# Pairing with an Edge Strand: Grease in the Middle, Charge at the Rim

The target is a PD-(D/E)XK endonuclease-like domain-containing protein from a Clostridiaceae bacterium. It poses a mixed chemical problem. At this site, one of its strands offers backbone that a binder strand can pair with. Greasy and aromatic side chains lie around that strand, and several acidic ones are scattered among them. A binder has to bury grease against grease, match charge with charge, and keep its own strand in register.

The structures here are models, and every verdict on binding is a prediction drawn from the modelled interface, not a laboratory measurement.

Target sequence: MYLITASLLNSWRYLLESEYGNIKDFEKVLARVPTPTTKAIETGFAFEKWCEQNFEETKGGIFQMTAKKVVGNYLLYGRMDCVKAGVIYDYKYTKKYEPGKFLENAQTAMYLELLPEAKKVSYIITDKKDFSNLYREDYTREEIQPIMQTVNQFIAWINRNGYSMEKWVAM

Starting binder, a 66-residue minibinder: MRRIPNFEDYDEVRVTIRKGGGIILKLTIRMPEVSEEVFRRLERRVRRVAERYEGADEIEIRVRVR

Predicted structure:
């Protein structure tokens, strides 16, 4: 049974769709080579904590909720920053905010698959290290393409190119 | 004391992509100001994403300025 995450699927899409995609970088992702912590990653953690303490809308929600779902031979896994009243919240720091940035992110479909009662995913976004600029993107459940279509295409690509998911075997 | 803004006071963009009258994607964006440049960039991104959905036949983008 293989572990599948949105981060893995996003890395694969970047390889295929970006002119800057690099097969060697993707091979490191498949081998589960650790990614070094960056200043941007640290800012993201700080923003998450700040939202947890200061965003009244999510007060009393479930924070850092993990979820798993077995579909066929796959274990789908995700960690949600906050869940409250049928809404999955995700707090994002980005150096440059572009509206609609998360339209192509596998995370949205993954979260909605993992939590079938959820009606939407809400991204709370800042592009400043002092969190002074905030943006919001809400994605409703209606007809979002099921994540398993992406998973099946990914696995077909892995098999076709002779790669192994041995590092992603789950108990 | 730092306050999180009331998103209801922000400009709003609603994006709907349809296939045969059914909604296949619905997105609401809240941001301080929707400029002409921001709208054009969003429209290009939405059209590119809609090409991934076979049979997508309608894209609607509505802007509300507060």

The starting binder makes contact in three places. Its N-terminal loop puts Ile4 and Phe7 against the target's Trp50, Phe55 and Leu134. Its second strand pairs with the target strand through backbone hydrogen bonds from Lys26, Thr28 and Arg30 to Thr140, Asp138 and Arg136. Its first helix lays Val38, Leu42 and Val49 near the target's Pro99 and Leu103, while Arg41, Arg48 and Arg52 form salt bridges with target glutamates.

Each variant below changes the incumbent, the best design so far, which at first is this starting binder.

## M31E + R48M + V49L

This variant changes the end of the binder's second strand and two neighboring helix positions. Predicted affinity falls sharply, and the incumbent stays. Met31 had rested on the target's Pro99 and Tyr135, Arg48 had paired with Glu104, and Val49 had covered Leu103 and Glu104. With all three changed, the model no longer settles on a reliable placement. A likely reason is that Glu31 puts a charge where a greasy side chain had been, though the loss of Arg48's positive charge may matter as much.

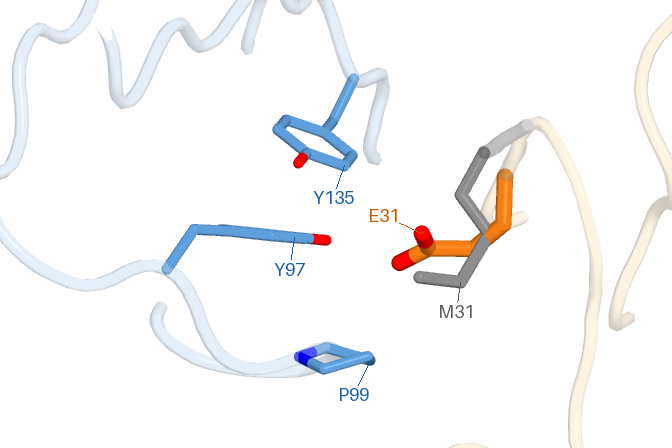
M31E, with the old side chain in gray, the new one in orange and the target's Tyr97, Pro99 and Tyr135 in blue. Only one of the repeated predictions is pictured each time, with dashes for its possible hydrogen bonds; the text goes by what most predictions agree on, which may be fewer bonds.

## V65R

Val65 sits in a loop near the binder's C-terminus, away from the target. Replacing it with arginine increases predicted affinity, and the variant becomes the incumbent. Neither side chain makes a steady contact, so the gain has no direct explanation at the interface. Small shifts appear elsewhere: Ile23 now rests on the target's Glu142, Leu25 loosens from Leu103, and the Arg45 side chain moves its hydrogen bond from the backbone of Pro99 to that of Gly100.

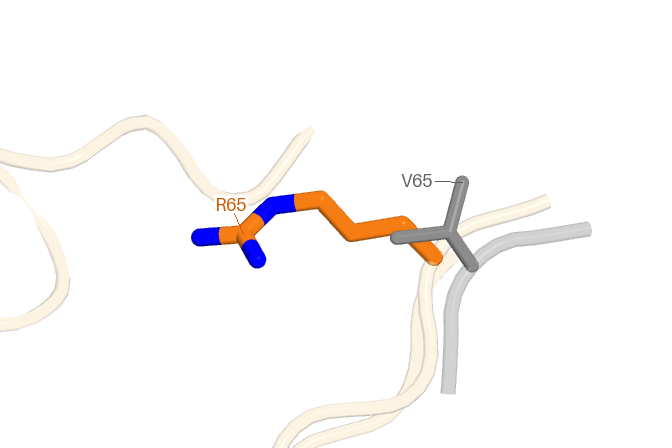
V65R, with no target residue close enough to be drawn.

## L25V + L27Q + R48D

Two of these substitutions fall on the second strand and one on the helix. The modelled interaction becomes much weaker, so the incumbent is kept. Leu27 had covered the target's Leu103, Glu137 and Tyr139; Gln27 keeps Leu103 and Tyr139 but loses Glu137. Val25 only grazes Glu104, and Asp48 reaches nothing steadily. The whole binder also shifts, and the backbone hydrogen bond between Lys26 and Thr140 disappears. Polar Gln27 is probably a poorer partner for this greasy surface, but the three changes cannot be separated.

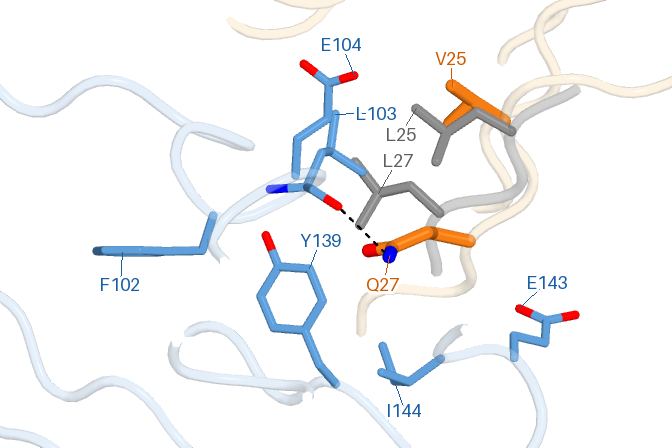
L27Q and L25V, with the old binder laid onto the new pose, near the target's Leu103, Glu104, Tyr139 and Glu143.

## K26R + M31F + R65V

This variant alters two positions on the second strand and returns residue 65 to valine. Predicted affinity drops a long way, and the incumbent holds. The contacts do not make the reason obvious. Phe31 keeps Pro99 and Tyr135 and adds the target's Tyr97. Arg26, however, has only slight contact around Thr140, without the backbone hydrogen bond that Lys26 made there. Undoing V65R may also contribute, since that substitution had helped on its own.

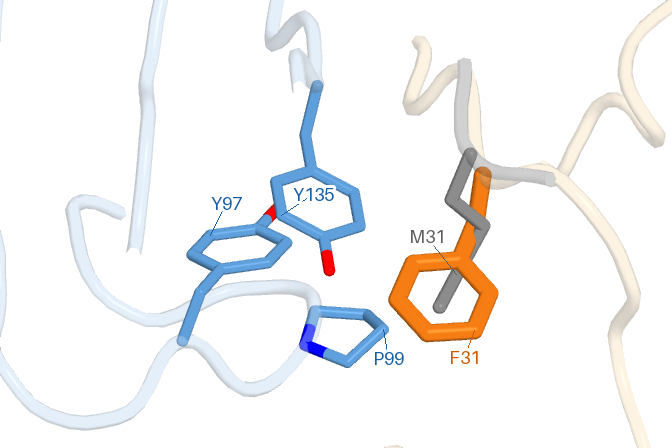
M31F, beside the target's Tyr97, Pro99 and Tyr135.

## E33R

Glu33 lies in the loop between the second strand and the first helix, and it has no steady target contact. Arginine here lowers predicted affinity, so the incumbent remains. Arg33 does not touch the target either. Leu25 regains Leu103, while Arg45 loses its hydrogen bond to the backbone of Gly100. Whether that loss accounts for the result is unclear.

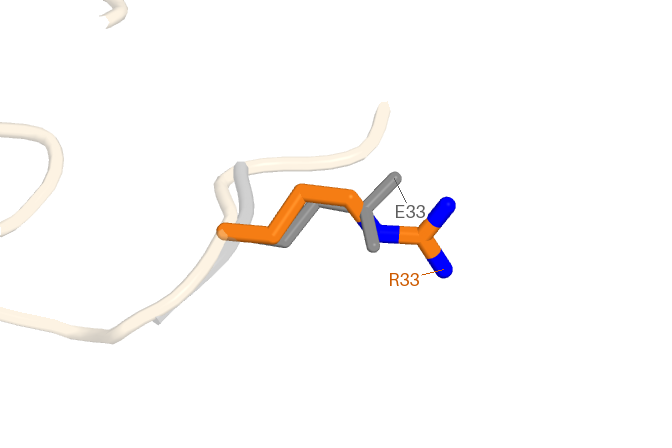
E33R, with no target residue close enough to be drawn.

## V63I

Val63 is on the binder's third strand, out of reach of the target. Adding one carbon to it makes the modelled interaction weaker, and the incumbent is unchanged. Ile63 makes no contact of its own. Ile4 gains the target's Asn54, and Arg45 again loses its bond to the Gly100 backbone. Nothing at the interface clearly explains the decline.

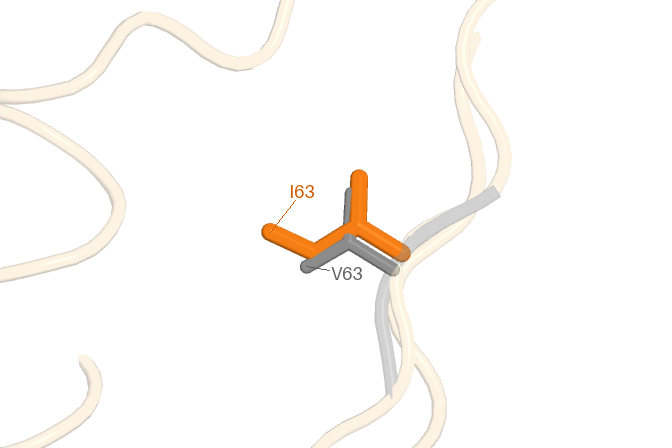
V63I, with no target residue close enough to be drawn.

## I4R + R52I + Y53W

Here a greasy loop residue becomes charged, a charged helix residue becomes greasy, and one aromatic replaces another. Predicted affinity decreases, leaving the incumbent in place. Ile4 had nestled against the target's Trp50, Phe55 and Leu134; Arg4 holds none of them steadily. Arg52 had formed a salt bridge with Glu17, which uncharged Ile52 cannot do. Trp53 stays on Gln145, just as Tyr53 did. The first two swaps each seem to put the wrong chemistry in place, but their shares of the loss are unknown.

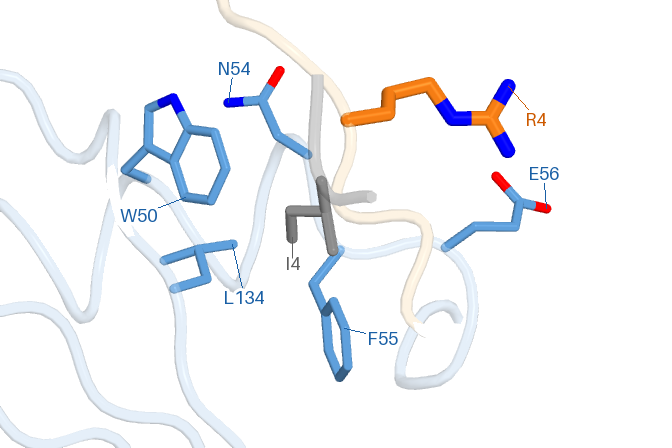
I4R, near the target's Trp50, Asn54, Phe55 and Leu134.

## L25E + L27E + I29D

Three greasy residues of the pairing strand become acidic together. Predicted affinity collapses, and the incumbent survives. Leu27 had covered Leu103, Glu137 and Tyr139, and Ile29 had rested on Pro99 and Glu137. The model now finds no dependable placement for the binder. The probable cause is electrostatic as well as greasy: new negative charges arrive beside a target surface that already carries glutamates.

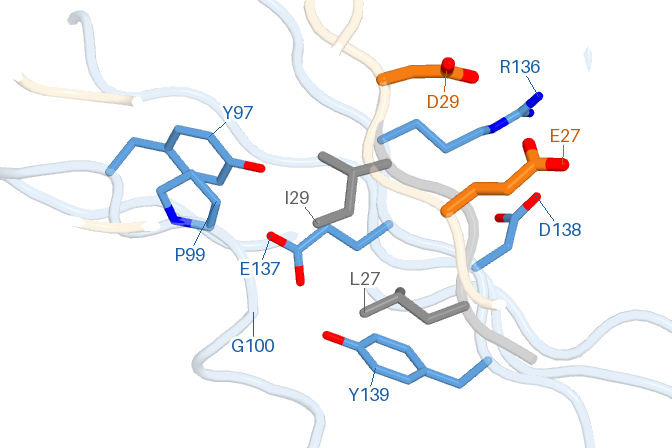
L27E and I29D, around the target's Pro99, Glu137, Asp138 and Tyr139.

## G22V + K26R + V38I

These substitutions touch the start and middle of the second strand and the beginning of the helix. Predicted affinity increases, and the variant is the new incumbent. Ile38 keeps Pro99 and adds the target's Tyr97, a sensible result for a slightly larger greasy side chain. Val22 touches nothing, and Arg26 has only light contact around Tyr139 and Thr140. Elsewhere, Leu25 settles on Leu103 and Ile4 gains Asn54, while Ile29 leaves Pro99. The improvement belongs to the set, as no single change was isolated.

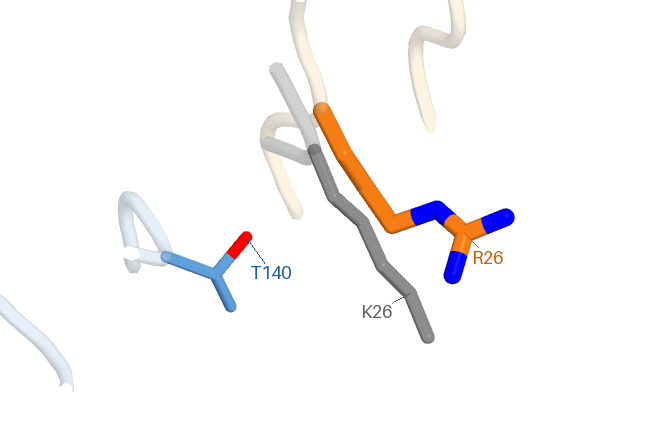
K26R, beside the target's Thr140.

## V63I, on the new incumbent

The same substitution on the third strand is tried again in the changed background. Predicted affinity is essentially unchanged this time, so the incumbent stays. Neither Val63 nor Ile63 has a steady target contact, and no other contact changes. The effect of this distant position appears to depend on the rest of the design.

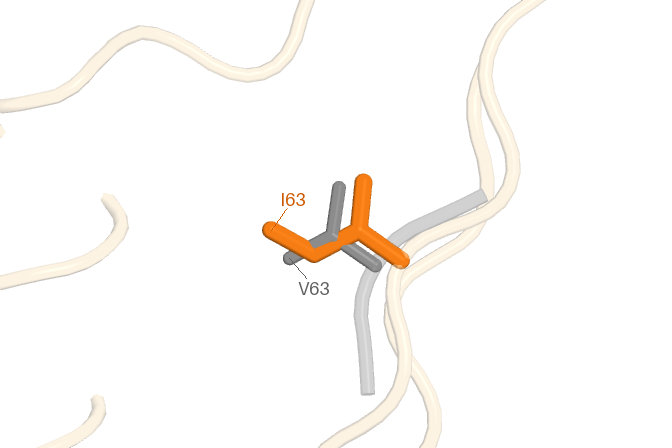
V63I in the newer background, with no target residue close enough to be drawn.

## V13I + L25I + A56V

One substitution falls on each of the first two strands and one in a loop. The modelled interaction gets stronger, and this variant takes over as the incumbent. Only residue 25 meets the target, and Ile25 rests on Leu103 just as Leu25 did. Ile13 and Val56 make no steady contact. Arg41 even loses a side-chain hydrogen bond to the backbone of Tyr97, and Arg52 now lies near the like-charged Arg13. The contacts therefore do not explain the gain.

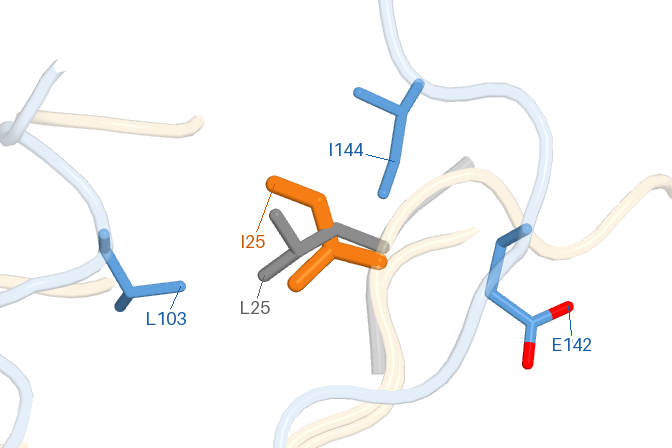
L25I, near the target's Leu103, Glu142 and Ile144.

## M31D + E37S + I38L

This variant changes the end of the second strand and two residues early in the helix. Predicted affinity falls steeply, and the incumbent is retained. Met31 had sat on Tyr97 and Tyr135, and Ile38 on Tyr97 and Pro99, whereas Glu37 had no steady contact. Now the binder has no trustworthy modelled placement. Asp31, short and charged, is a plausible culprit among these aromatic neighbors, though it did not change alone.

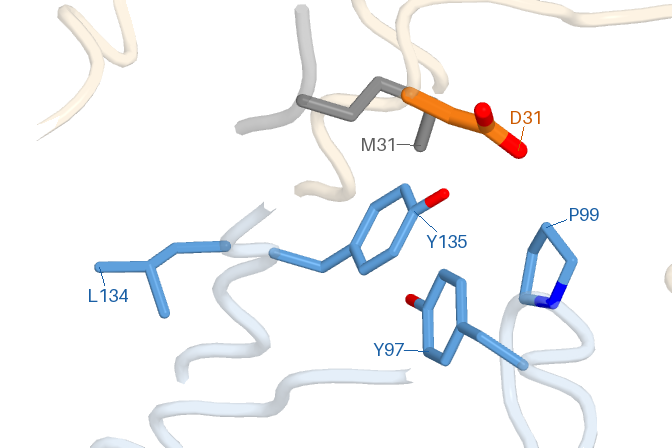
M31D, beside the target's Tyr97, Pro99, Leu134 and Tyr135.

## M31W

Met31 is replaced alone, by the largest aromatic side chain. The modelled interaction weakens severely, so the incumbent stays. Trp31 covers Tyr97, Pro99 and Tyr135, one residue more than Met31 did. Yet its neighbors give ground: Phe7 leaves Ile124, Leu27 leaves Leu103, and Ile38 leaves Tyr97. The likely trouble is bulk, with the local gain paid for by the surrounding fit.

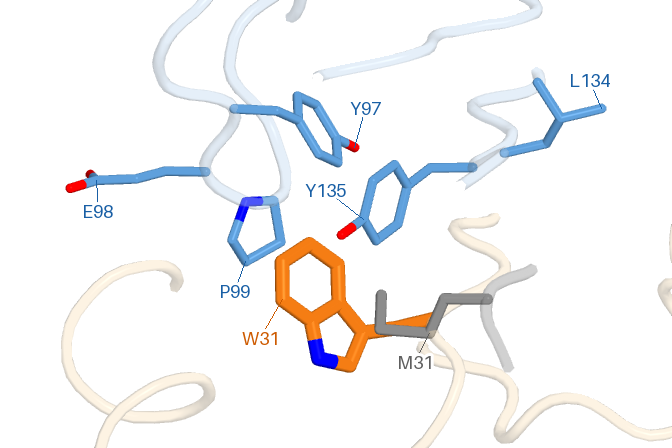
M31W, near the target's Tyr97, Pro99, Leu134 and Tyr135.

## P5K

Pro5, in the N-terminal loop, has slight contact with the target's Leu134. Lysine in its place reduces predicted affinity, and the incumbent is kept. Lys5 has no steady contact, Ile4 gives up Asn54 and Phe55, and Ile25 gives up Leu103. A charged side chain probably suits this greasy corner poorly.

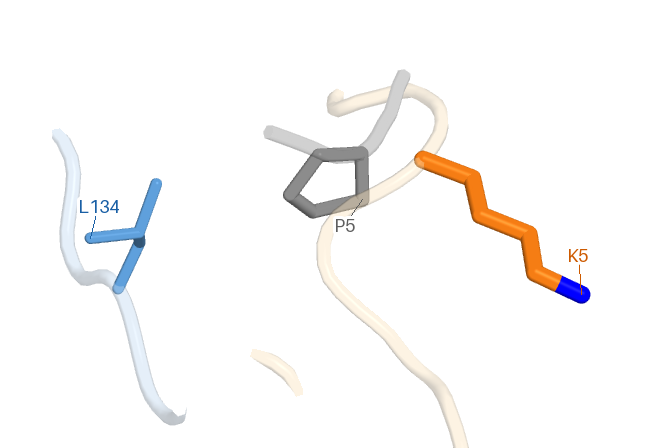
P5K, beside the target's Leu134.

## R2Y + I24V + R45K

These substitutions reach the N-terminal loop, the second strand and the helix. Predicted affinity declines dramatically, and the incumbent is untouched. Tyr2 sits on Trp50, while Val24 only brushes the target where Ile24 had rested on Glu143. Arg45 had formed salt bridges with Glu98 and Glu104; Lys45 forms neither, keeping only Gly100 and a hydrogen bond to its backbone. Losing those charge pairs is a reasonable explanation, although the other two changes may share the blame.

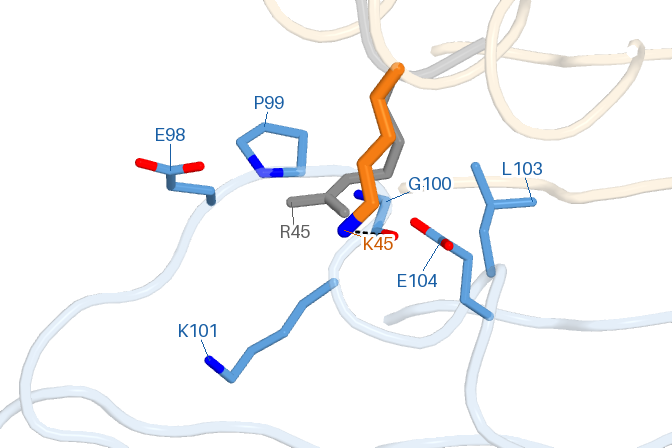
R45K, near the target's Glu98, Gly100, Lys101 and Glu104.

## L27V

Leu27, at the center of the pairing strand, is trimmed to valine on its own. Predicted affinity goes down, and the incumbent remains. Val27 still meets Leu103, Glu137 and Tyr139, so the list of partners is the same. The smaller side chain probably fills the space less well. Around it, Ile25 loses Leu103 and Ile38 loses Tyr97.

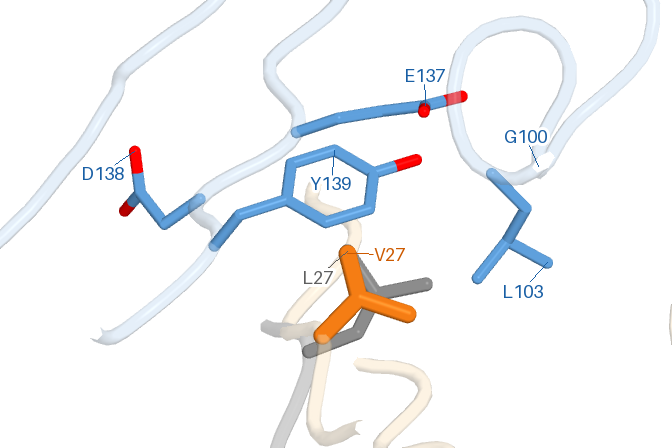
L27V, near the target's Leu103, Glu137 and Tyr139.

## The design that stands at the end

The best design overall is the V13I + L25I + A56V variant, which also carries V65R, G22V, K26R and V38I. Its predicted affinity is far higher than the starting binder's, and its modelled interface is confident.

Final binder sequence: MRRIPNFEDYDEIRVTIRKGGVIIIRLTIRMPEVSEEIFRRLERRVRRVAERYEGVDEIEIRVRRR

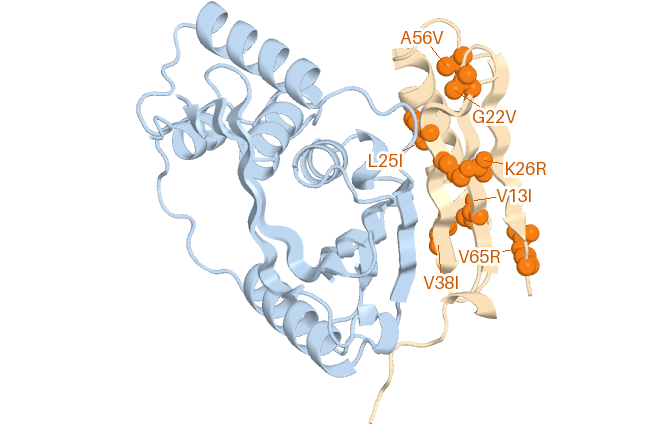
The whole final complex, with the target in pale blue, the binder in pale orange and the side chains that differ from the start as orange spheres.

## What this target wants from a binder

The predictions favor a pairing strand that keeps its backbone hydrogen bonds to the target's Arg136, Asp138 and Thr140 and turns medium-sized greasy side chains toward the surface. Position 27 wants leucine: valine alone weakens the prediction, and glutamine and glutamate appear only in much weaker sets. Position 25 accepts leucine or isoleucine over Leu103. Position 31 favors methionine. Tryptophan alone is strongly unfavorable there, and phenylalanine, aspartate and glutamate all occur in failing combinations.

In the N-terminal loop, Ile4 and Phe7 cover the greasy patch around Phe55 and Leu134. Lysine at position 5 hurts on its own, and arginine at position 4 belongs to a weaker set. On the helix, isoleucine at position 38 suits Tyr97 and Pro99, while arginines at 45, 48 and 52 answer Glu17, Glu98 and Glu104. Variants that replace those arginines all do worse, but always alongside other changes.

What to avoid, then, is acid on the pairing strand, excess bulk at position 31 and lost positive charge along the helix. Positions far from the target still deserve testing: V65R helps and E33R hurts, each without touching it, and the contacts do not say why.